# Side-chain changes in a minibinder against a TrmB family regulator

The target is a bacterial TrmB family transcriptional regulator, possibly a single domain of it.

Target sequence: MQKLGFTGYEAKAYLGLLACQPASAYEVAKKSTIPTSKIYETINKLIVKGVVQPTTSADEQIQSYVALNPGDFLQQVRETTFSQTNELQPLLDAVNKTPDGDFIWPLSDHDQVVTKSHEIIRQARNSILISCWAEELKWLTEDLRNAESQGKKIALVHFGAPTQTIGATYHHPVEKTLYQEKGGRGLNLVADNTVLIASYRQDGSVDGAWSRSQSFVTVTEDYIKHDVYITKVTRFLNQEMLARFGAGYEKLRDVFDADA

Starting binder sequence: SDSDVEGMSREELIEEIERVFSMILNVIMENGYETLKELMGDELDEVLDKMDEYAEDGDDWSPDELAELLISLREALEKMREKVRQ

In silico complex, binder last:
Amino acid sequence: MQKLGFTGYEAKAYLGLLACQPASAYEVAKKSTIPTSKIYETINKLIVKGVVQPTTSADEQIQSYVALNPGDFLQQVRETTFSQTNELQPLLDAVNKTPDGDFIWPLSDHDQVVTKSHEIIRQARNSILISCWAEELKWLTEDLRNAESQGKKIALVHFGAPTQTIGATYHHPVEKTLYQEKGGRGLNLVADNTVLIASYRQDGSVDGAWSRSQSFVTVTEDYIKHDVYITKVTRFLNQEMLARFGAGYEKLRDVFDADA
Amino acid sequence: SDSDVEGMSREELIEEIERVFSMILNVIMENGYETLKELMGDELDEVLDKMDEYAEDGDDWSPDELAELLISLREALEKMREKVRQ
Repeated sequence: MQKLGFTGYEAKAYLGLLACQPASAYEVAKKSTIPTSKIYETINKLIVKGVVQPTTSADEQIQSYVALNPGDFLQQVRETTFSQTNELQPLLDAVNKTPDGDFIWPLSDHDQVVTKSHEIIRQARNSILISCWAEELKWLTEDLRNAESQGKKIALVHFGAPTQTIGATYHHPVEKTLYQEKGGRGLNLVADNTVLIASYRQDGSVDGAWSRSQSFVTVTEDYIKHDVYITKVTRFLNQEMLARFGAGYEKLRDVFDADA
Repeated sequence: SDSDVEGMSREELIEEIERVFSMILNVIMENGYETLKELMGDELDEVLDKMDEYAEDGDDWSPDELAELLISLREALEKMREKVRQ
């Protein structure tokens, strides 16, 4: 409750009422260990906030109080926060002189990557390009399915054999050396004008960033598309590719040898 | 009447003290602390301080001390109601 903008005494009074309501001001002070010199002010503040109300008591000379049940209380907090943030948005926008898309925002752990990934997918209006491994797809599946059901275009490059199809799903083969060469797993996500990149390293660390910078959107978009292009080429022309570039396409992978 | 106080058990004194103080708090809630402070002066704060002292140490008080508190609370309540009525 204190994290929600209530004082220590207000939190104690609310909890005391939940334990013993309907209760008089004195009964609340006693139950909650609030000084009797402070209880009247504390209850009045909760009444003003709409969290506590007076109720009928058997003794006309003693007022009893009840508190909003926990479900309704928390719903009121959510609605108040929603309204206040909506009122603040245009005021903050009017002060903000920073051009859109100039910054790259770091993501330093898994929870930040998850939270931002969900936001980007849920806010996508047109299309989603994504490159990921099974480990990351597990927590992305619900949002991607919802986006698909809303008619949004999805291209998914899945490292390793996919167990399901979401949008246009492309299987990127996982050769023994690929995981070691990349130093872990990559997550790359582009939706509209927003990009997220993340690295799940072998040592268990997570590093990433998100941006609306057009340069980073374009590079990541092209990276994902090029994986789609090569997947299509190798699917239809595999024999020719093996003959020209060797097993595992090793000559193709050698980018420093133009004649290989 | 204060004459009933002499016949009260410890438990009866405690019950009545808390009942009368609850009435005092109700008057404060209805009229506002600042209004009653103007009407009662320092006596209002003295009543509140006595009740905080009772809440902290009341288990150690004698029946005579409890009876004195009850009488003072009844007197304060009557004075508060008279001042508000004016």

All structures and effects described here come from computation rather than experiment.

## Around target Thr36 and the Glu60 loop

The first candidate is L25I/D52Y. Binder Leu25, in helix 2, rests against target Ala25, Tyr26 and Ile39, while Asp52, in helix 4, touches target Pro35 and hydrogen-bonds to Thr36 and Ser37. In the model, the variant behaves as a severely compromised binder relative to the starting design, which stays the reference. It has no reliable placement on the target, so new contacts cannot be assigned, nor the two changes separated.

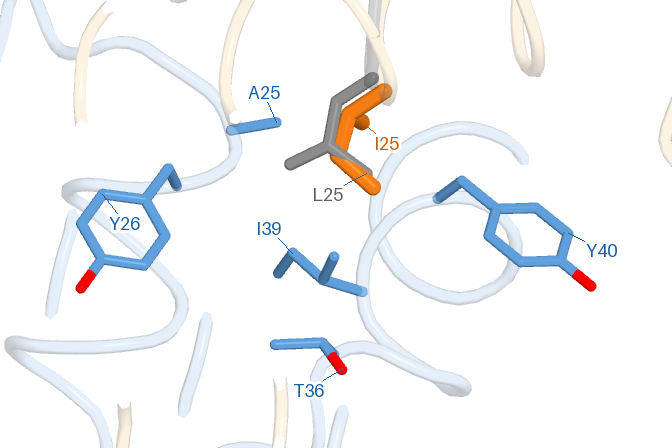
L25I near target Ala25, Tyr26, Thr36, Ile39 and Tyr40, with the old side chain in gray, the new one in orange and target residues in blue. The close-ups each come from a single predicted structure, whose polar contacts are dashed; a bond that most other predictions lack is treated as absent in the text.

E30R reverses the charge of a helix 2 residue that has no persistent target contact. Against the reference, it likely ties on predicted binding and is not kept. The arginine only grazes target Glu60, probably too loosely for the opposite charges to matter.

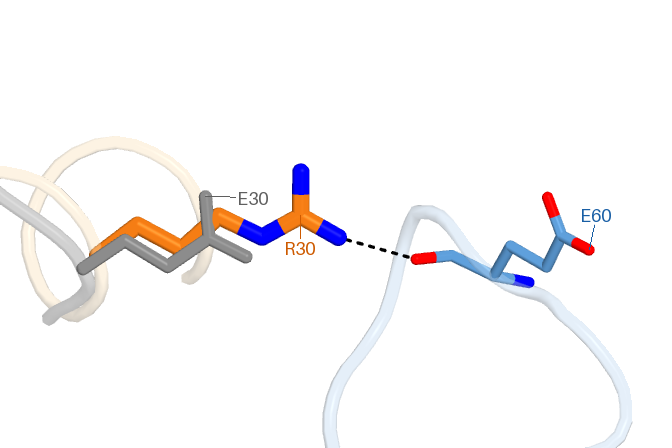
E30R beside target Glu60.

D52F alone replaces the aspartate that hydrogen-bonds to target Thr36 and Ser37. It is predicted to be a much weaker binder, and its docking is uncertain. An aromatic ring probably cannot replace a compact carboxylate that accepts hydrogen bonds from hydroxyl and backbone groups, which could also account for the earlier result with tyrosine.

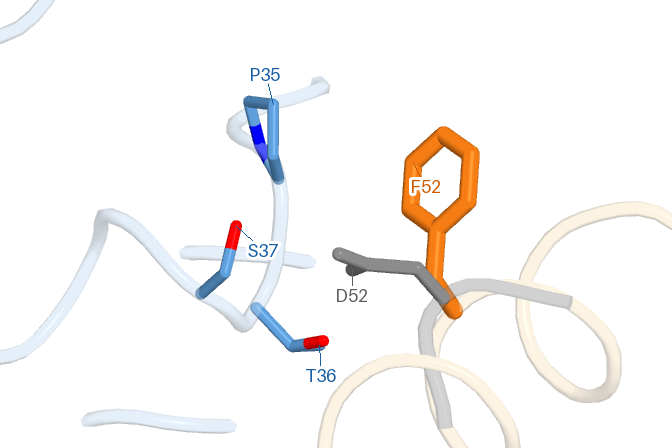
D52F with target Pro35, Thr36 and Ser37.

I28L/L48S alters binder Ile28, which leans on target Tyr40, and Leu48, which meets target Ser37. The variant is computed to be affinity-lowering. No dependable bound arrangement emerges, so contacts cannot explain the loss, and either change could be responsible.

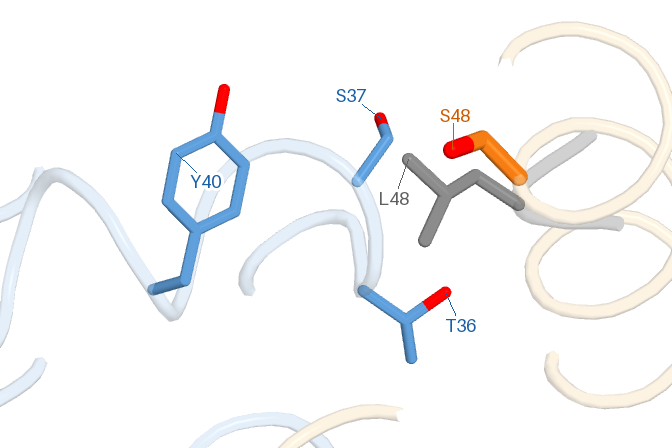
L48S with target Thr36, Ser37 and Tyr40.

## The Gln61 loop and the surface around target Tyr26

N26S/R81V changes two binder residues facing target Gln61: Asn26 lies against it, and Arg81, in helix 5, hydrogen-bonds to it. The variant is modelled as equivalent to the reference and is not adopted. Ser26 bonds to the backbone of target Gln63, while Val81 makes no lasting contact. The gain may offset the loss, or both may be minor.

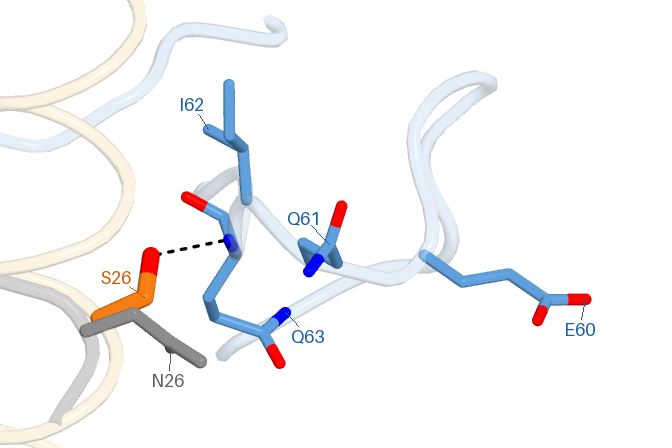
N26S along target Glu60, Gln61, Ile62 and Gln63.

F21G/A55I removes a helix 2 ring that contacts target Tyr26 and Thr36, and enlarges a helix 4 alanine with no regular target contact. It likely wins on predicted binding and becomes the reference. Gly21 only brushes Tyr26, but Ile55 now meets target Tyr26, Ala29 and Lys30. Binder Ser22 also gains a hydrogen bond to target Ser24, and binder Glu18 and Leu25 add contacts with Lys30 and Thr36, respectively. Moving hydrophobic bulk between the helices may allow a closer fit, although neither change is tested alone.

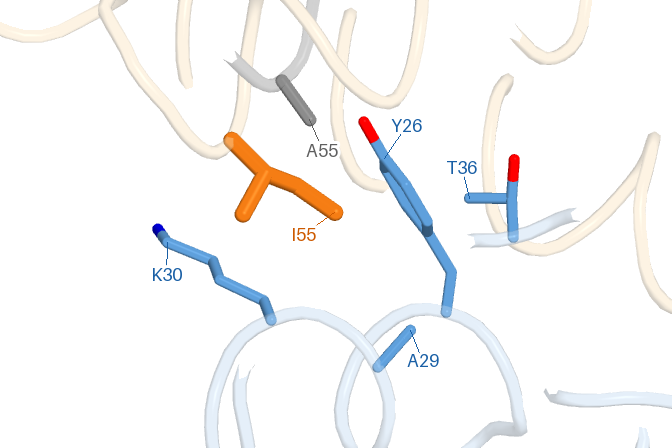
A55I with target Tyr26, Ala29, Lys30 and Thr36.

Next is N26T/L48H. In the current reference, binder Asn26 hydrogen-bonds to the backbone of target Gln61 and Gln63, and Leu48 lies against target Thr36 and Ser37, bonding to Thr36 through its own backbone. The variant is expected to bind more strongly, and both changes are carried forward. Thr26 keeps the Gln63 bond and the contact with Ile62, while His48 bonds to Thr36 and the Ser37 backbone. A polar ring plausibly suits this hydroxyl-rich patch better than leucine, but the credit belongs to the pair.

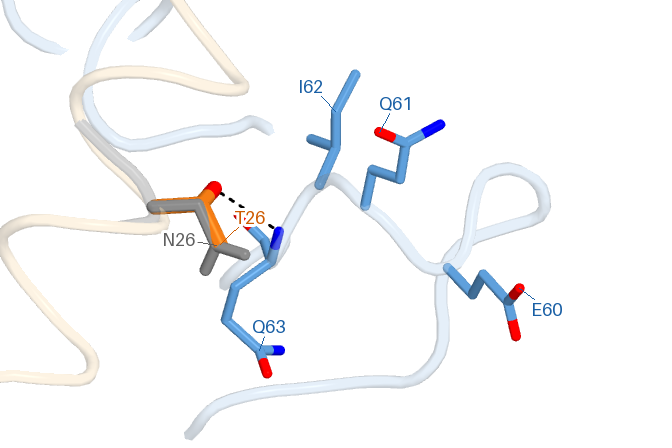
N26T along target Glu60, Gln61, Ile62 and Gln63.

L25S shrinks the binder leucine now lodged against target Ala25, Tyr26 and Thr36. It is predicted to be affinity-enhancing and becomes the reference. Ser25 still touches Ala25 and Tyr26, reaches Tyr40 and hydrogen-bonds to the Tyr26 backbone. Binder Glu18 gains a bond to Tyr26, and Met29 and Tyr33 reach target Ala25 and Ser37, respectively, although His48 gives up its new bonds to Thr36 and Ser37. The small hydroxyl side chain probably satisfies a backbone group that leucine cannot, while letting helix 2 settle closer.

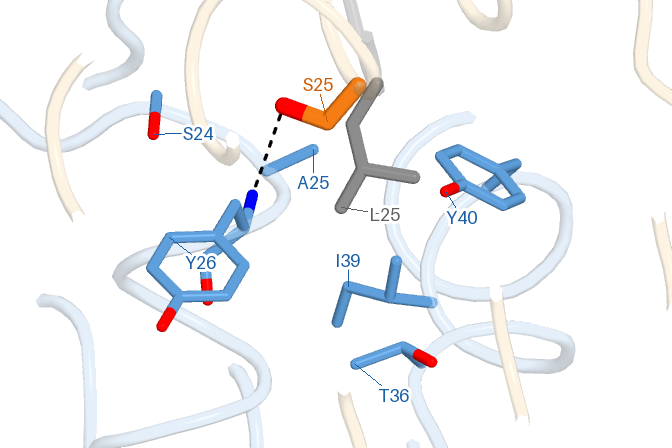
L25S among target Ser24, Ala25, Tyr26, Thr36, Ile39 and Tyr40.

E18K reverses the charge of the binder glutamate that hydrogen-bonds to target Tyr26 and forms a salt bridge with Lys30. In the model it behaves much like the reference, which is retained. Lys18 lies against target Glu27 instead, while binder Ser25 loses contact with Tyr40 and Ile55 with Tyr26. The contacts do not readily explain the tie, though this patch offers both charges and may accept either partner.

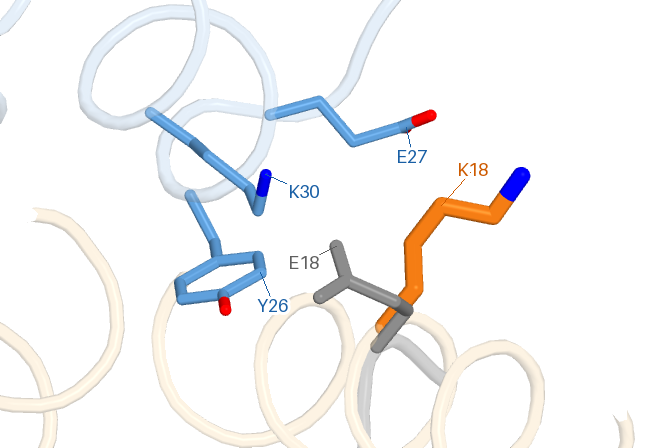
E18K with target Tyr26, Glu27 and Lys30.

## Target Tyr40 and the flanking contacts

M23F/H48T replaces binder Met23, which contacts target Gln61 and Ile62, and His48. In the reference, this histidine touches target Thr36, Ser37 and Tyr40, hydrogen-bonds to Tyr40 and bonds to Thr36 through its backbone. The candidate likely loses on predicted binding. Phe23 extends its contacts to target Asp59, but Thr48 keeps only the backbone bond and the Ser37 contact, and binder Met51 leaves Thr36. Losing Tyr40 is a plausible cause, though a cost from the phenylalanine is not excluded.

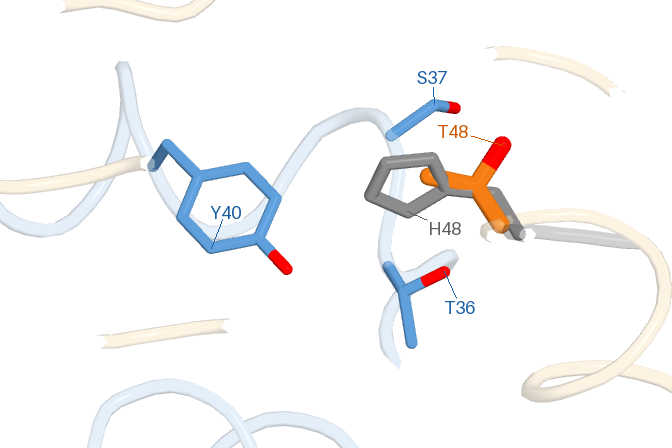
H48T with target Thr36, Ser37 and Tyr40.

R19V/H48Y changes the same histidine along with binder Arg19, which forms a salt bridge with target Asp59. It is computed to be a far weaker binder. Val19 scarcely reaches target Ile62, and Tyr48 touches Thr36 and Ser37 without hydrogen bonding. Binder Ser25 also loses Tyr40, and Tyr33 loses Ser37. The missing charge pair and the larger ring may both contribute.

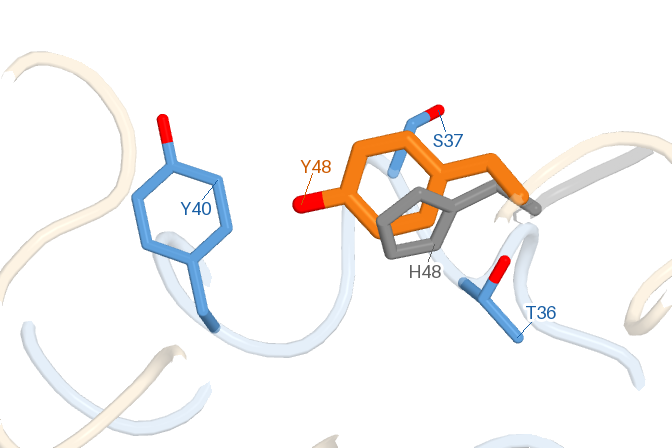
H48Y with target Thr36, Ser37 and Tyr40.

I28Q/I55V alters binder Ile28, against target Tyr40, and Ile55, against target Tyr26 and Lys30. The variant is predicted to be affinity-lowering. Both new residues keep those partners, but His48 trades its Tyr40 bond and its backbone bond for a different bond to Thr36. A more polar residue at 28 and a shorter one at 55 may cover the tyrosines less well.

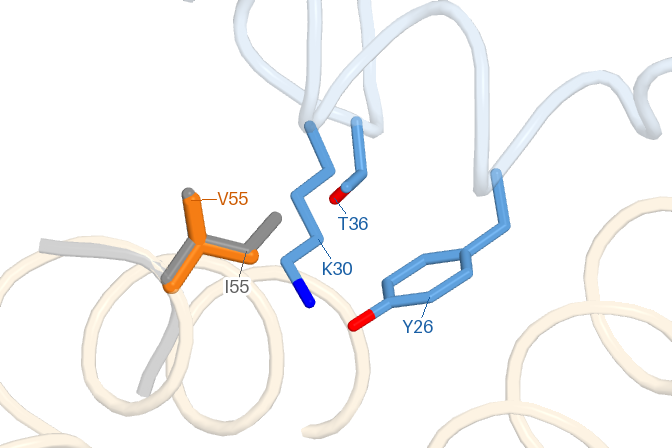
I55V with target Tyr26, Lys30 and Thr36.

M29K/M51Q makes two binder methionines polar. Met29 sits among target Ala25, Tyr40, Ile43 and Tyr65, and Met51 spans target Tyr26 and Thr36. The variant behaves as a compromised binder in the model. Lys29 gains a hydrogen bond to target Asn44 but loses Ala25, and Gln51 retains only Tyr26. The bonds from binder Glu18 to Tyr26 and His48 to Tyr40 also disappear. The new bonding probably does not repay placing charged and polar groups against largely hydrophobic surfaces.

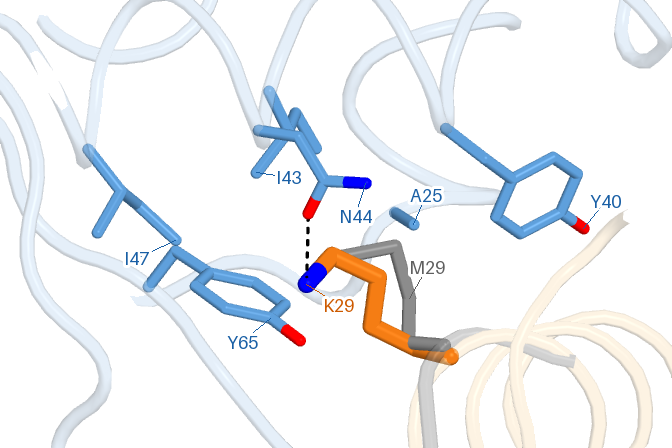
M29K among target Ala25, Tyr40, Ile43, Asn44, Ile47 and Tyr65.

R19Y/H48R again replaces the binder's partners for target Asp59 and for the Thr36, Ser37 and Tyr40 patch. It likely loses on predicted binding by a wide margin. Tyr19 hydrogen-bonds to Asp59 and touches Ile62, while Arg48 contacts only Ser37. A neutral bond may be a poor substitute for the salt bridge, and arginine, like threonine and tyrosine, misses Tyr40. The two effects cannot be separated.

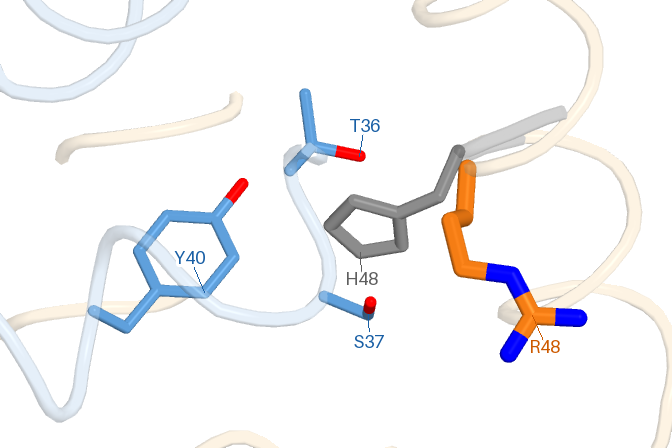
H48R with target Thr36, Ser37 and Tyr40.

I28V shortens the binder isoleucine resting on target Tyr40. It is expected to be about as effective a binder as the reference, which stands. Valine keeps the contact, suggesting that a slightly smaller branched hydrophobic side chain suffices.

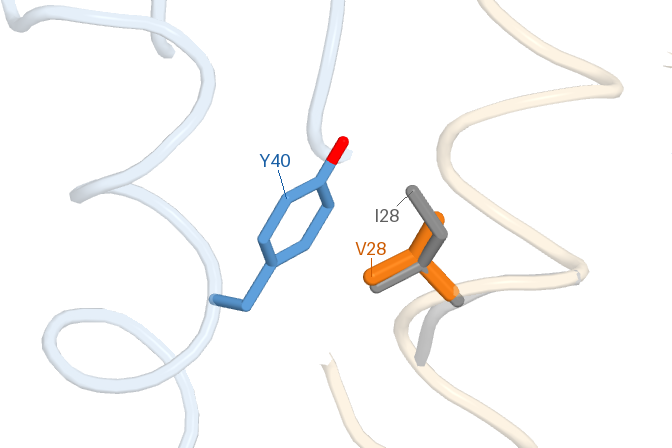
I28V against target Tyr40.

## The interface as a whole

The best design carries F21G/L25S/N26T/L48H/A55I. It is predicted to bind far better than the starting design, with a confidently modelled interface.

Final binder sequence: SDSDVEGMSREELIEEIERVGSMISTVIMENGYETLKELMGDELDEVHDKMDEYIEDGDDWSPDELAELLISLREALEKMREKVRQ

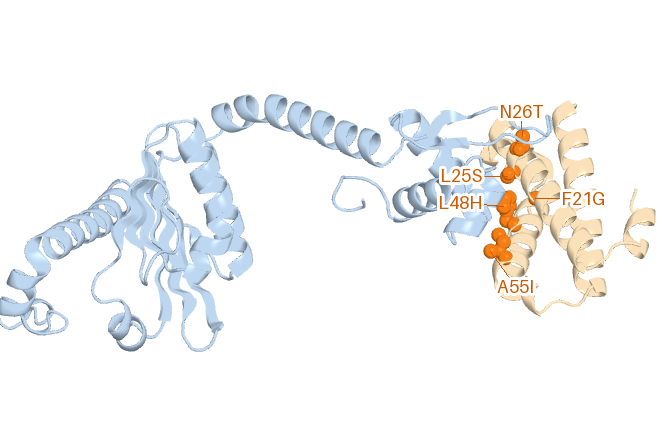
The final complex, with the target in pale blue, the binder in pale orange and side chains that differ from the start as orange spheres.

The predictions favor compact polar side chains where the target offers backbone and hydroxyl groups. The clearest cases, each supported by a single change, are binder Ser25 at the backbone of target Tyr26 and binder Asp52 at target Thr36. Evidence from paired changes supports binder His48 between target Thr36 and Tyr40, Thr26 against the Gln63 backbone, and Arg19 opposite Asp59.

Around target Tyr26 and Tyr40, the predictions favor hydrophobic cover from the binder: Ile55 together with Gly21, methionines at 29 and 51, and isoleucine or valine at 28. Charge reversal at binder positions 18 and 30 appears tolerated. They disfavor aromatic rings at 52 and, less certainly, polar replacements at 28, 29 and 51 or changes that give up His48 and the Arg19 salt bridge.